Mutational analysis of a nanobody designed against a Maritalea MmcQ/YjbR family protein

The target is an MmcQ/YjbR family DNA-binding protein from Maritalea.

Target sequence: MLSREEFEAYCFALPHTTHVVQWGNASVFKIGGKIFAIYSRWDTEDKDIISFKASDDSFRILPEQTGIAPAKYLARAKWVQVNEDAGWSAEDFHAYIENAYKIVFAKLPKKVKDTL

Starting nanobody, numbered sequentially rather than by an antibody scheme: QVQLQESGGGLVQAGGSLRLSCAASGSISSTASLTWYRQAPGKQREWVATMKHSGTKRYASSVEGRFTLSRDNAKNTVYLQMNSLKPEDTAVYYCNLYQNFQSYWGQGTQVTVSS

A model of the two together, with the target as the first chain:
């Protein structure tokens, strides 16, 4: 499981990202004004979770794994949340966070993309 | 096609200072980020500090107030000034350049802080 500090460091290093803390204490990262990844403790088991925008395929497949579920507040937008029980490496988190960034970036209006 | 070379490591007594350098060569993007990591024997690699191309910086809580990033754009070099060093700072320090969805790593430089 990435720590909150490691999550923020990785998201901060991606191009043109912005950061806010909101919804109590959730660490929220955006590209072009749109959220792509969140670190929070929204799980009912009071565990740290990393939530991110998923591809259609990842949204169908990932929740079949232990520690992974449709994101509690974002399932309709095809988000997943991952906790420590998934046993993911830092590299696994980085890959899916990067892909979330790419998915959200690709859907930004061209005018917004061009200003970044 | 990007190459990184760290330098500036060595042996220093607790309370001392060192300045690490990460010199980059090759094609450097305007969106590149440079990050320092460190790894002590038997421990996982730990994030230390990141500088975005914009100059915006972040530091790990364990080093904030003691370590300072700076850069020399003419030399494509980022520096890590490490002050008030502690034995816990003993590690191999690696620089990483992230650009165009690729990571580039240096070979590492050893920092040893004796008590």
């Amino acid at each position: 499981m990435l720590s909150r500090e490691e999550f923020e460091a990785y998201c901060f290093a991606l191009p043109h990202t912005t950061h806010v803390v909101q919804w109590g204490n959730a660490s929220v990262f955006k590209i072009g004004g749109k959220i792509f990844a969140i670190y929070s403790r929204w799980d009912t088991e009071d565990k740290d979770i990393i939530s991110f925008k998923a591809s259609d395929d990842s949204f169908r497949i990932l929740p079949e794994q232990t520690g992974i579920a449709p994101a509690k507040y974002l399932a309709r937008a095809k988000w997943v949340q991952v906790n420590e029980d998934a046993g993911w490496s830092a590299e696994d988190f980085h890959a899916y966070i990067e892909n979330a960034y790419k998915i959200v970036f690709a859907k930004l209006p061209k005018k917004v993309k061009d200003t970044l | 096609q990007v190459q990184l070379q760290e330098s500036g490591g060595g042996l220093v007594q607790a309370g001392g200072s060192l300045r690490l350098s990460c010199a980059a060569s090759g094609s450097i993007s305007s969106t590149a980020s440079l990050t320092w990591y460190r790894q002590a024997p038997g421990k996982q690699r730990e994030w230390v500090a990141t500088m975005k191309h914009s100059g915006t910086k972040r530091y790990a809580s364990s080093v904030e107030g003691r370590f300072t990033l700076s850069r020399d754009n003419a030399k494509n070099t980022v520096y890590l000034q490490m002050n008030s060093l502690k034995p816990e700072d003993t590690a191999v320090y690696y620089c990483n350049l992230y650009q165009n969805f690729q990571s580039y790593w240096g070979q590492g430089t050893q920092v040893t802080v004796s008590s």

All structures and binding outcomes described here are computed predictions, and none has been measured in an experiment.

The first mutant, K52R in CDR2, is a far better predicted binder than the starting design and becomes the incumbent, on which further mutations are made. Lys52 lies against target Phe12 and hydrogen-bonds to the backbone of Phe12 and Thr17 and to the Thr17 side chain. Arginine keeps all but the side-chain bond in this model, while binder Arg58 stops packing against target His19. The contacts alone do not explain the gain, although the broad guanidinium group may reach the backbone with better geometry.

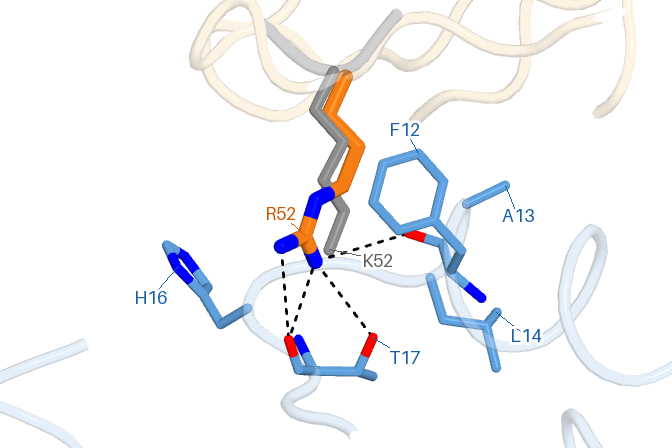
K52R, with the old side chain in gray, the new one in orange and target residues, including Phe12 and Thr17, in blue. Only one of the repeated predictions is pictured each time, with dashes for its possible hydrogen bonds; the text goes by what most predictions agree on, which may be fewer bonds.

R58H, also in CDR2, gives a far poorer predicted binder than the incumbent. Arg58 forms a salt bridge with target Glu8, rests on Phe12 and hydrogen-bonds to His19, whereas the mutant cannot be placed reliably on the target. Histidine is shorter and mostly uncharged, so it probably cannot replace the salt bridge.

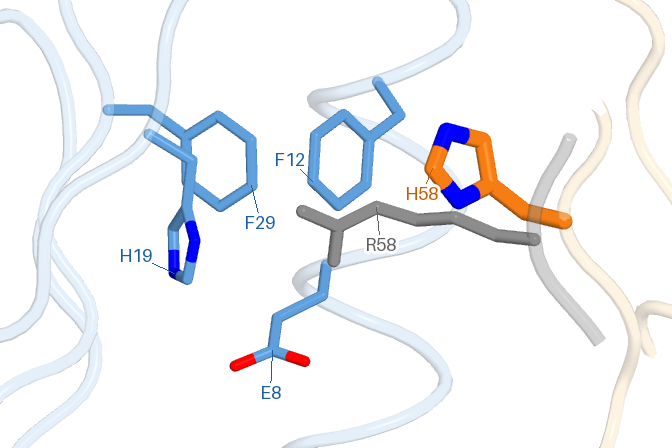
R58H with target Glu8, Phe12 and His19.

With S33D in CDR1, the nanobody is a much poorer predicted binder. Ser33 touches target Ala13 and hydrogen-bonds to its backbone, but aspartate yields no dependable complex. A larger, charged group is probably hard to bury against this small nonpolar residue.

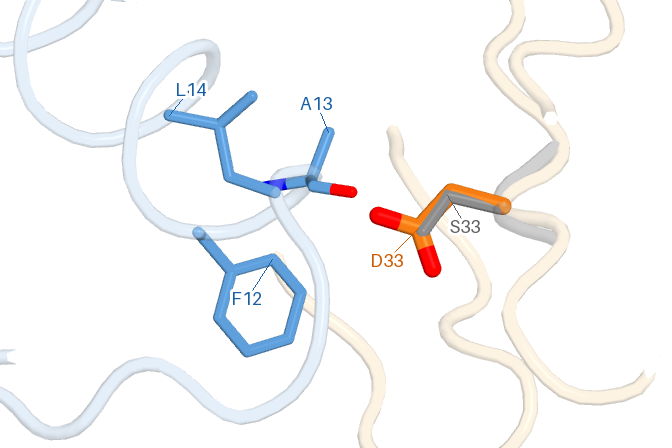
S33D, overlaid on the earlier design's pose, with target Phe12, Ala13 and Leu14.

Combining S33A with T56Q in CDR2 produces a better predicted binder, and both mutations are carried forward. Ala33 gives up the hydrogen bond but stays against target Ala13, and Gln56 contacts target Phe12 as threonine did. The serine hydroxyl thus appears dispensable, though the gain cannot be assigned to either mutation alone.

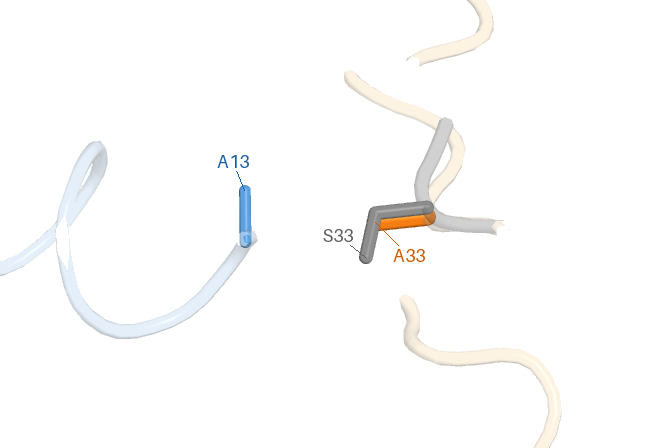
S33A beside target Ala13.

The mutant carrying R58L and the CDR3 mutation F101L is a far poorer predicted binder. In the incumbent, Arg58 pairs with target Glu8, and Phe101 lies against target Leu14, Glu98, Tyr101 and Lys102. The two leucines remove a charge and an aromatic ring, and either loss could explain why no convincing complex emerges.

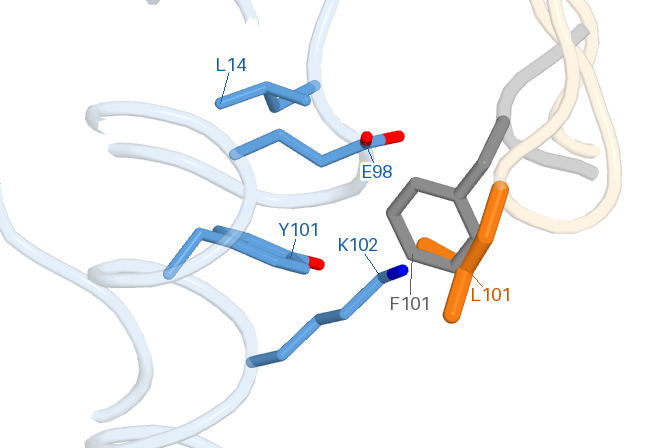
F101L with target Leu14, Glu98, Tyr101 and Lys102.

T50M with R58W, both in CDR2, also makes a far poorer predicted binder. Thr50 and Arg58 both touch target Phe12, while the mutant's placement is uncertain. Tryptophan offers a large surface for packing but no charge for target Glu8, and the two bulky replacements may also crowd the site.

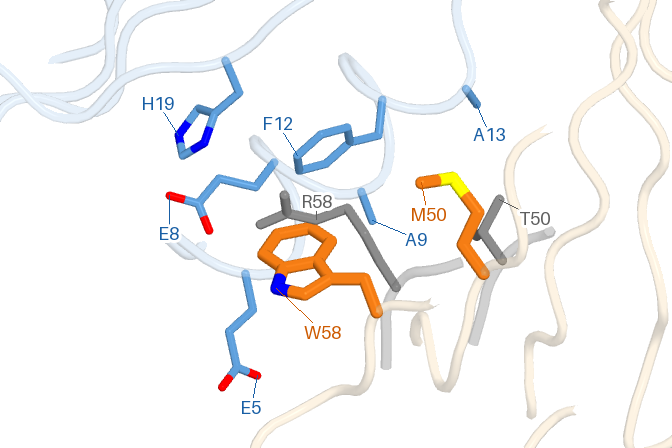
T50M and R58W with target Glu8, Phe12 and His19.

T31S in CDR1 with Y59R in CDR2 gives a comparable predicted binder, and the incumbent stands. Thr31 touches target Pro15 and His16, whereas the smaller serine reaches only Pro15. Neither residue at binder position 59 makes a consistent contact. The His16 contact seems to matter little, unless the two mutations offset each other.

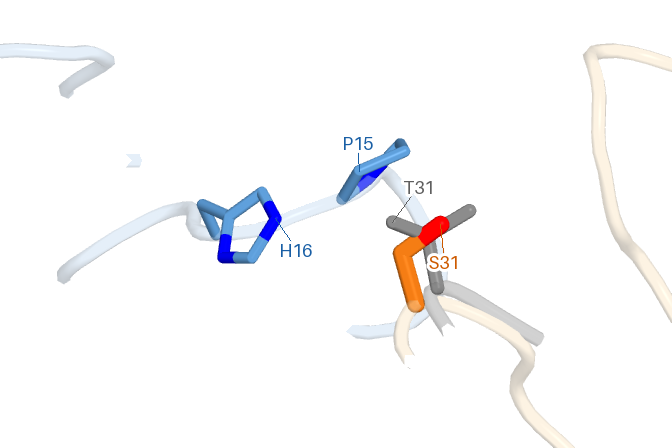
T31S beside target Pro15 and His16.

Together, R52V and F101Y yield a poorer predicted binder. Val52 still touches target Phe12, but its side chain cannot form the hydrogen bonds that the incumbent's arginine makes to the Phe12 and Thr17 backbone and the Thr17 side chain. The new tyrosine keeps the contacts with target Glu98, Tyr101 and Lys102 and loses Leu14. The missing hydrogen bonds are a plausible cause, but the two effects are not separated.

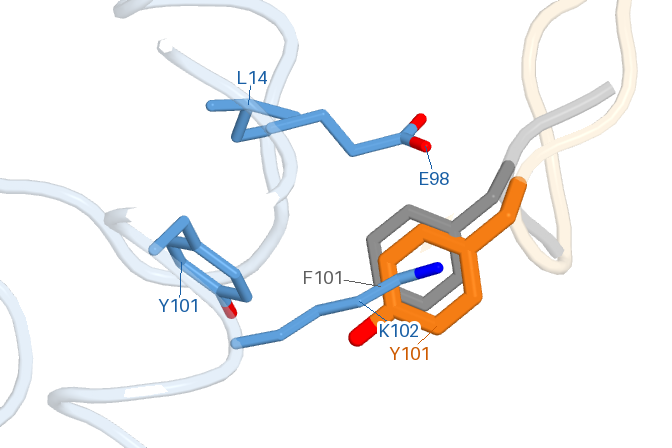
F101Y with target Leu14, Glu98, Tyr101 and Lys102.

The CDR3 pair Y98F and F101I makes a much poorer predicted binder. Binder Tyr98 hydrogen-bonds to target Tyr10 and Glu98 and rests on Ala13 and Leu14. Phenylalanine, lacking the hydroxyl, loses these bonds and only grazes the surface. Ile101 retains target Glu98 and Lys102 but not Leu14 or Tyr101, and binder Thr31 loses target His16. The loop's polar and nonpolar contacts appear to erode together.

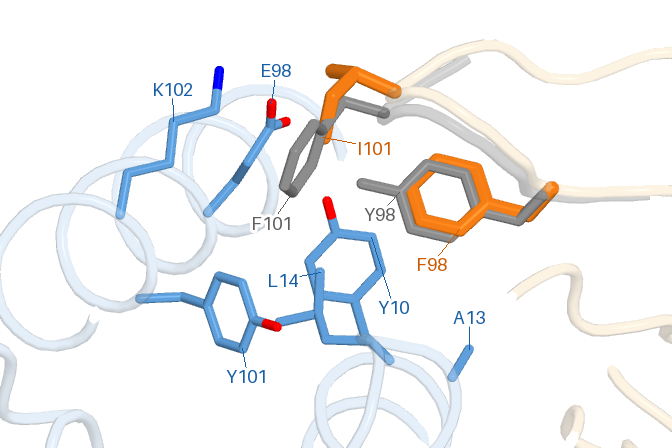
Y98F and F101I with target Tyr10, Leu14, Glu98 and Tyr101.

Y98L alone gives a poorer predicted binder. Leucine maintains the contact with target Ala13, but loses Leu14 and the hydrogen bonds to Tyr10 and Glu98. This single mutation suggests that the site rewards tyrosine's reach and polar tip, which a simple hydrophobic side chain does not supply.

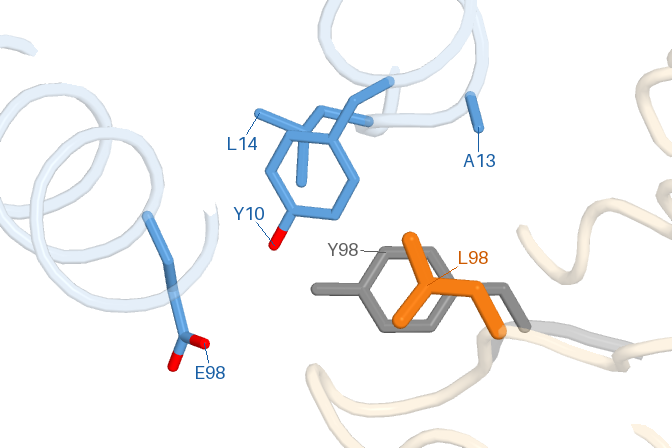
Y98L with target Tyr10, Ala13, Leu14 and Glu98.

When R52S is paired with K57Y in CDR2, the result is a far poorer predicted binder. No reliable binding mode is found. Serine is probably too short to reproduce the bonds from Arg52 to target Phe12 and Thr17. Lys57 only brushes Phe12, although an effect of tyrosine there cannot be excluded.

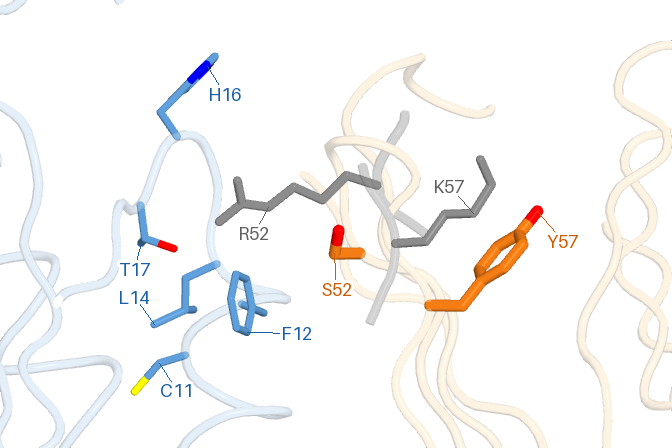
R52S and K57Y with target Phe12, His16 and Thr17.

The T50S and Y98N mutant is a poorer predicted binder. Ser50 preserves threonine's contact with target Phe12. Asn98 keeps just a glancing contact with target Ala13 and none of tyrosine's hydrogen bonds, while binder Phe101 picks up target Pro15. The contacts point to position 98, where a short polar side chain seems insufficient.

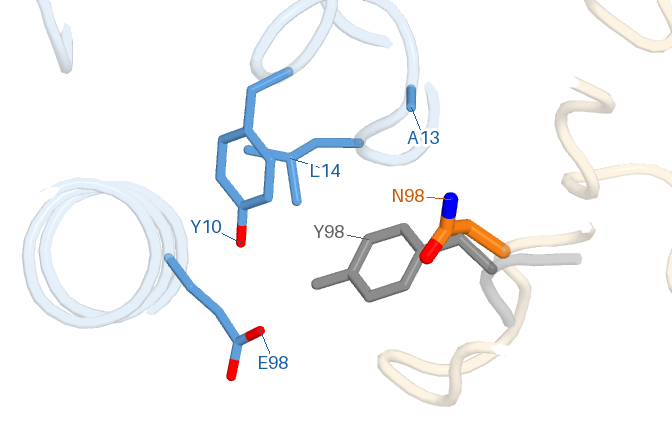
Y98N with target Tyr10, Ala13, Leu14 and Glu98.

T50I with K57L likewise produces a poorer predicted binder. Ile50 keeps target Phe12 and adds Ala13, and Leu57 skims Phe12 as lightly as lysine did. These contacts do not account for the decline.

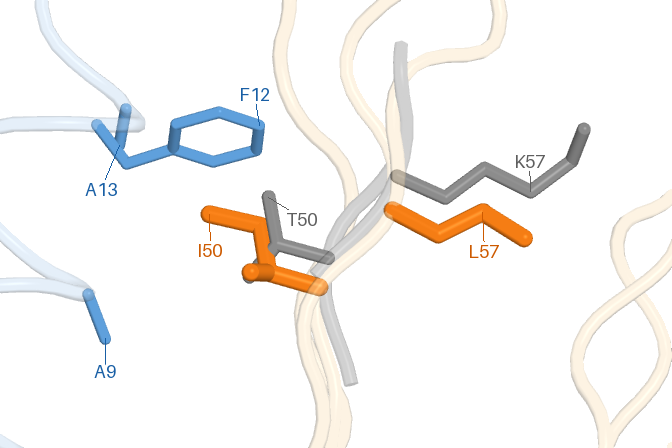
T50I and K57L with target Ala9, Phe12 and Ala13.

Introducing R52V and Y98V leaves a far poorer predicted binder. Valine side chains can form neither the hydrogen bonds from Arg52 to target Phe12 and Thr17 nor those from Tyr98 to target Tyr10 and Glu98. Removing anchors from both CDR2 and CDR3 probably explains why the mutant has no well-defined position on the target.

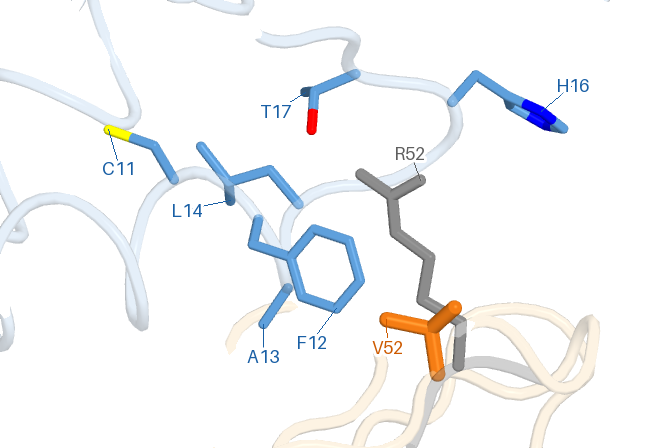
R52V with target Phe12, His16 and Thr17.

R58L combined with F101N is a much poorer predicted binder. Its modelled complex is too uncertain for contacts to be read. Leucine cannot pair with target Glu8 as arginine does, and the small, polar asparagine is unlikely to cover the surface that phenylalanine occupies on target Leu14, Tyr101 and Lys102.

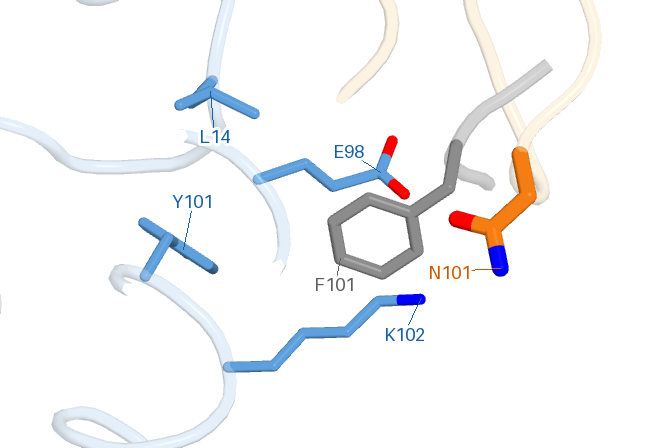
F101N, overlaid on the earlier design's pose, with target Leu14, Glu98, Tyr101 and Lys102.

H53Y in CDR2 with S103N in CDR3 makes a better predicted binder, which becomes the incumbent. Neither position contacts the target consistently before or after mutation, so the interface offers no direct explanation. An effect on loop conformation is possible, from either mutation or both.

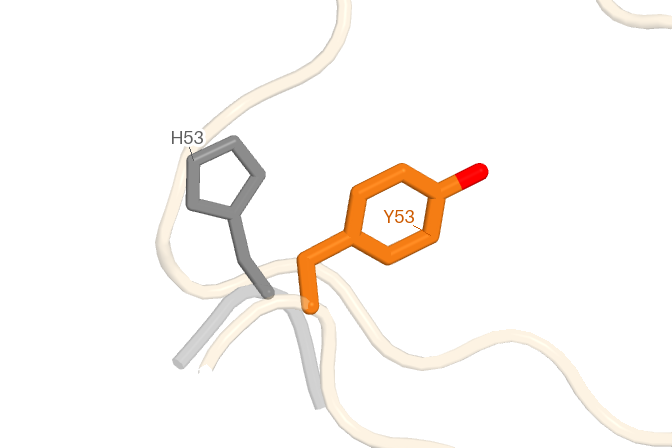
H53Y, with no target residue near enough to be drawn.

Against this incumbent, R58F with F101L is a far poorer predicted binder. Arg58 engages target Glu8, Phe12 and His19, and Phe101 meets target Glu98, Tyr101 and Lys102, but the mutant gives no trustworthy pose. A ring at position 58 might suit Phe12, yet it again lacks the charge that Glu8 seems to require.

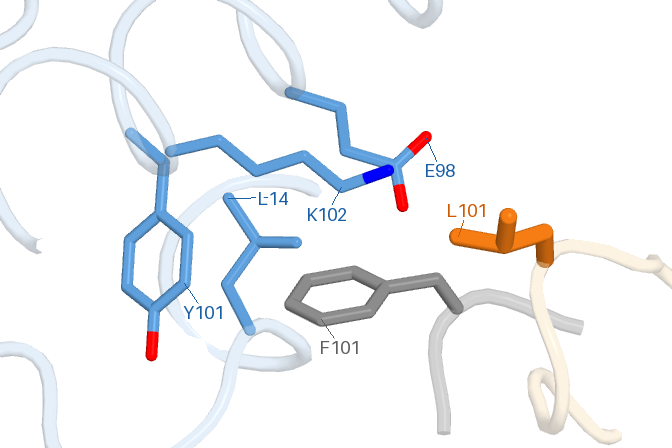
F101L with target Leu14, Glu98, Tyr101 and Lys102.

R52V with Q56I yields a far poorer predicted binder. Both positions still touch target Phe12, but arginine's hydrogen bonds to Phe12 and Thr17 disappear. Binder Thr50 trades target Phe12 for Ala9, binder Arg58 gains Ala9 and loses its bond to target His19, binder Trp47 gains target Glu6, and binder Ser61 loses its backbone bond to target Glu5. This pattern suggests that the nanobody shifts along the target helix.

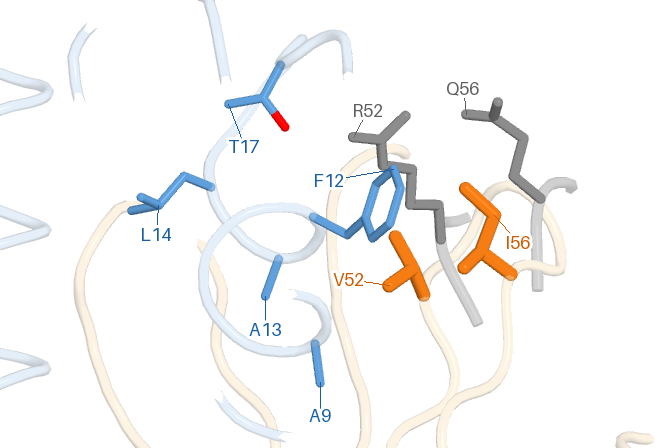
R52V and Q56I with target Ala9, Phe12 and Thr17.

The best design overall carries S33A, K52R, H53Y, T56Q and S103N, and is a far better predicted binder than the starting nanobody.

Final sequence: QVQLQESGGGLVQAGGSLRLSCAASGSISSTAALTWYRQAPGKQREWVATMRYSGQKRYASSVEGRFTLSRDNAKNTVYLQMNSLKPEDTAVYYCNLYQNFQNYWGQGTQVTVSS

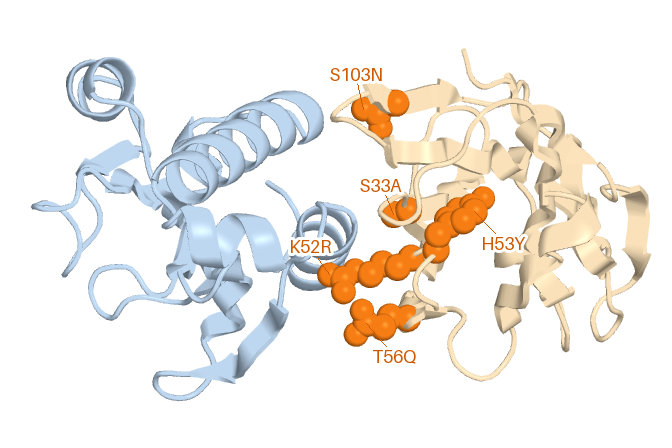
The final complex, with the target in pale blue, the binder in pale orange and the side chains that differ from the start as orange spheres.

The predictions favor a binder that surrounds target Phe12 and anchors itself nearby with long, hydrogen-bonding side chains. Arginine is preferred at binder position 52, where it reaches the backbone of target Phe12 and Thr17, and at position 58, where it pairs with target Glu8. Every mutant lacking Arg58 is a far poorer predicted binder. In CDR3, the predictions favor Tyr98, with its ring on target Ala13 and Leu14 and its hydroxyl bonded to target Glu98. Binder Phe101, against the helix bearing target Tyr101 and Lys102, also seems worth keeping, although it is only ever replaced alongside another important residue.

Around this core, the predictions favor a small, uncharged residue at binder position 33, and the best design retains Thr50 and the framework contacts of Trp47 and Ser61 with target Glu5. They argue against aspartate at position 33, against shortening either arginine or removing its charge, and against replacing Tyr98 with a smaller side chain. No mutant that trades these anchors for purely hydrophobic side chains improves predicted binding.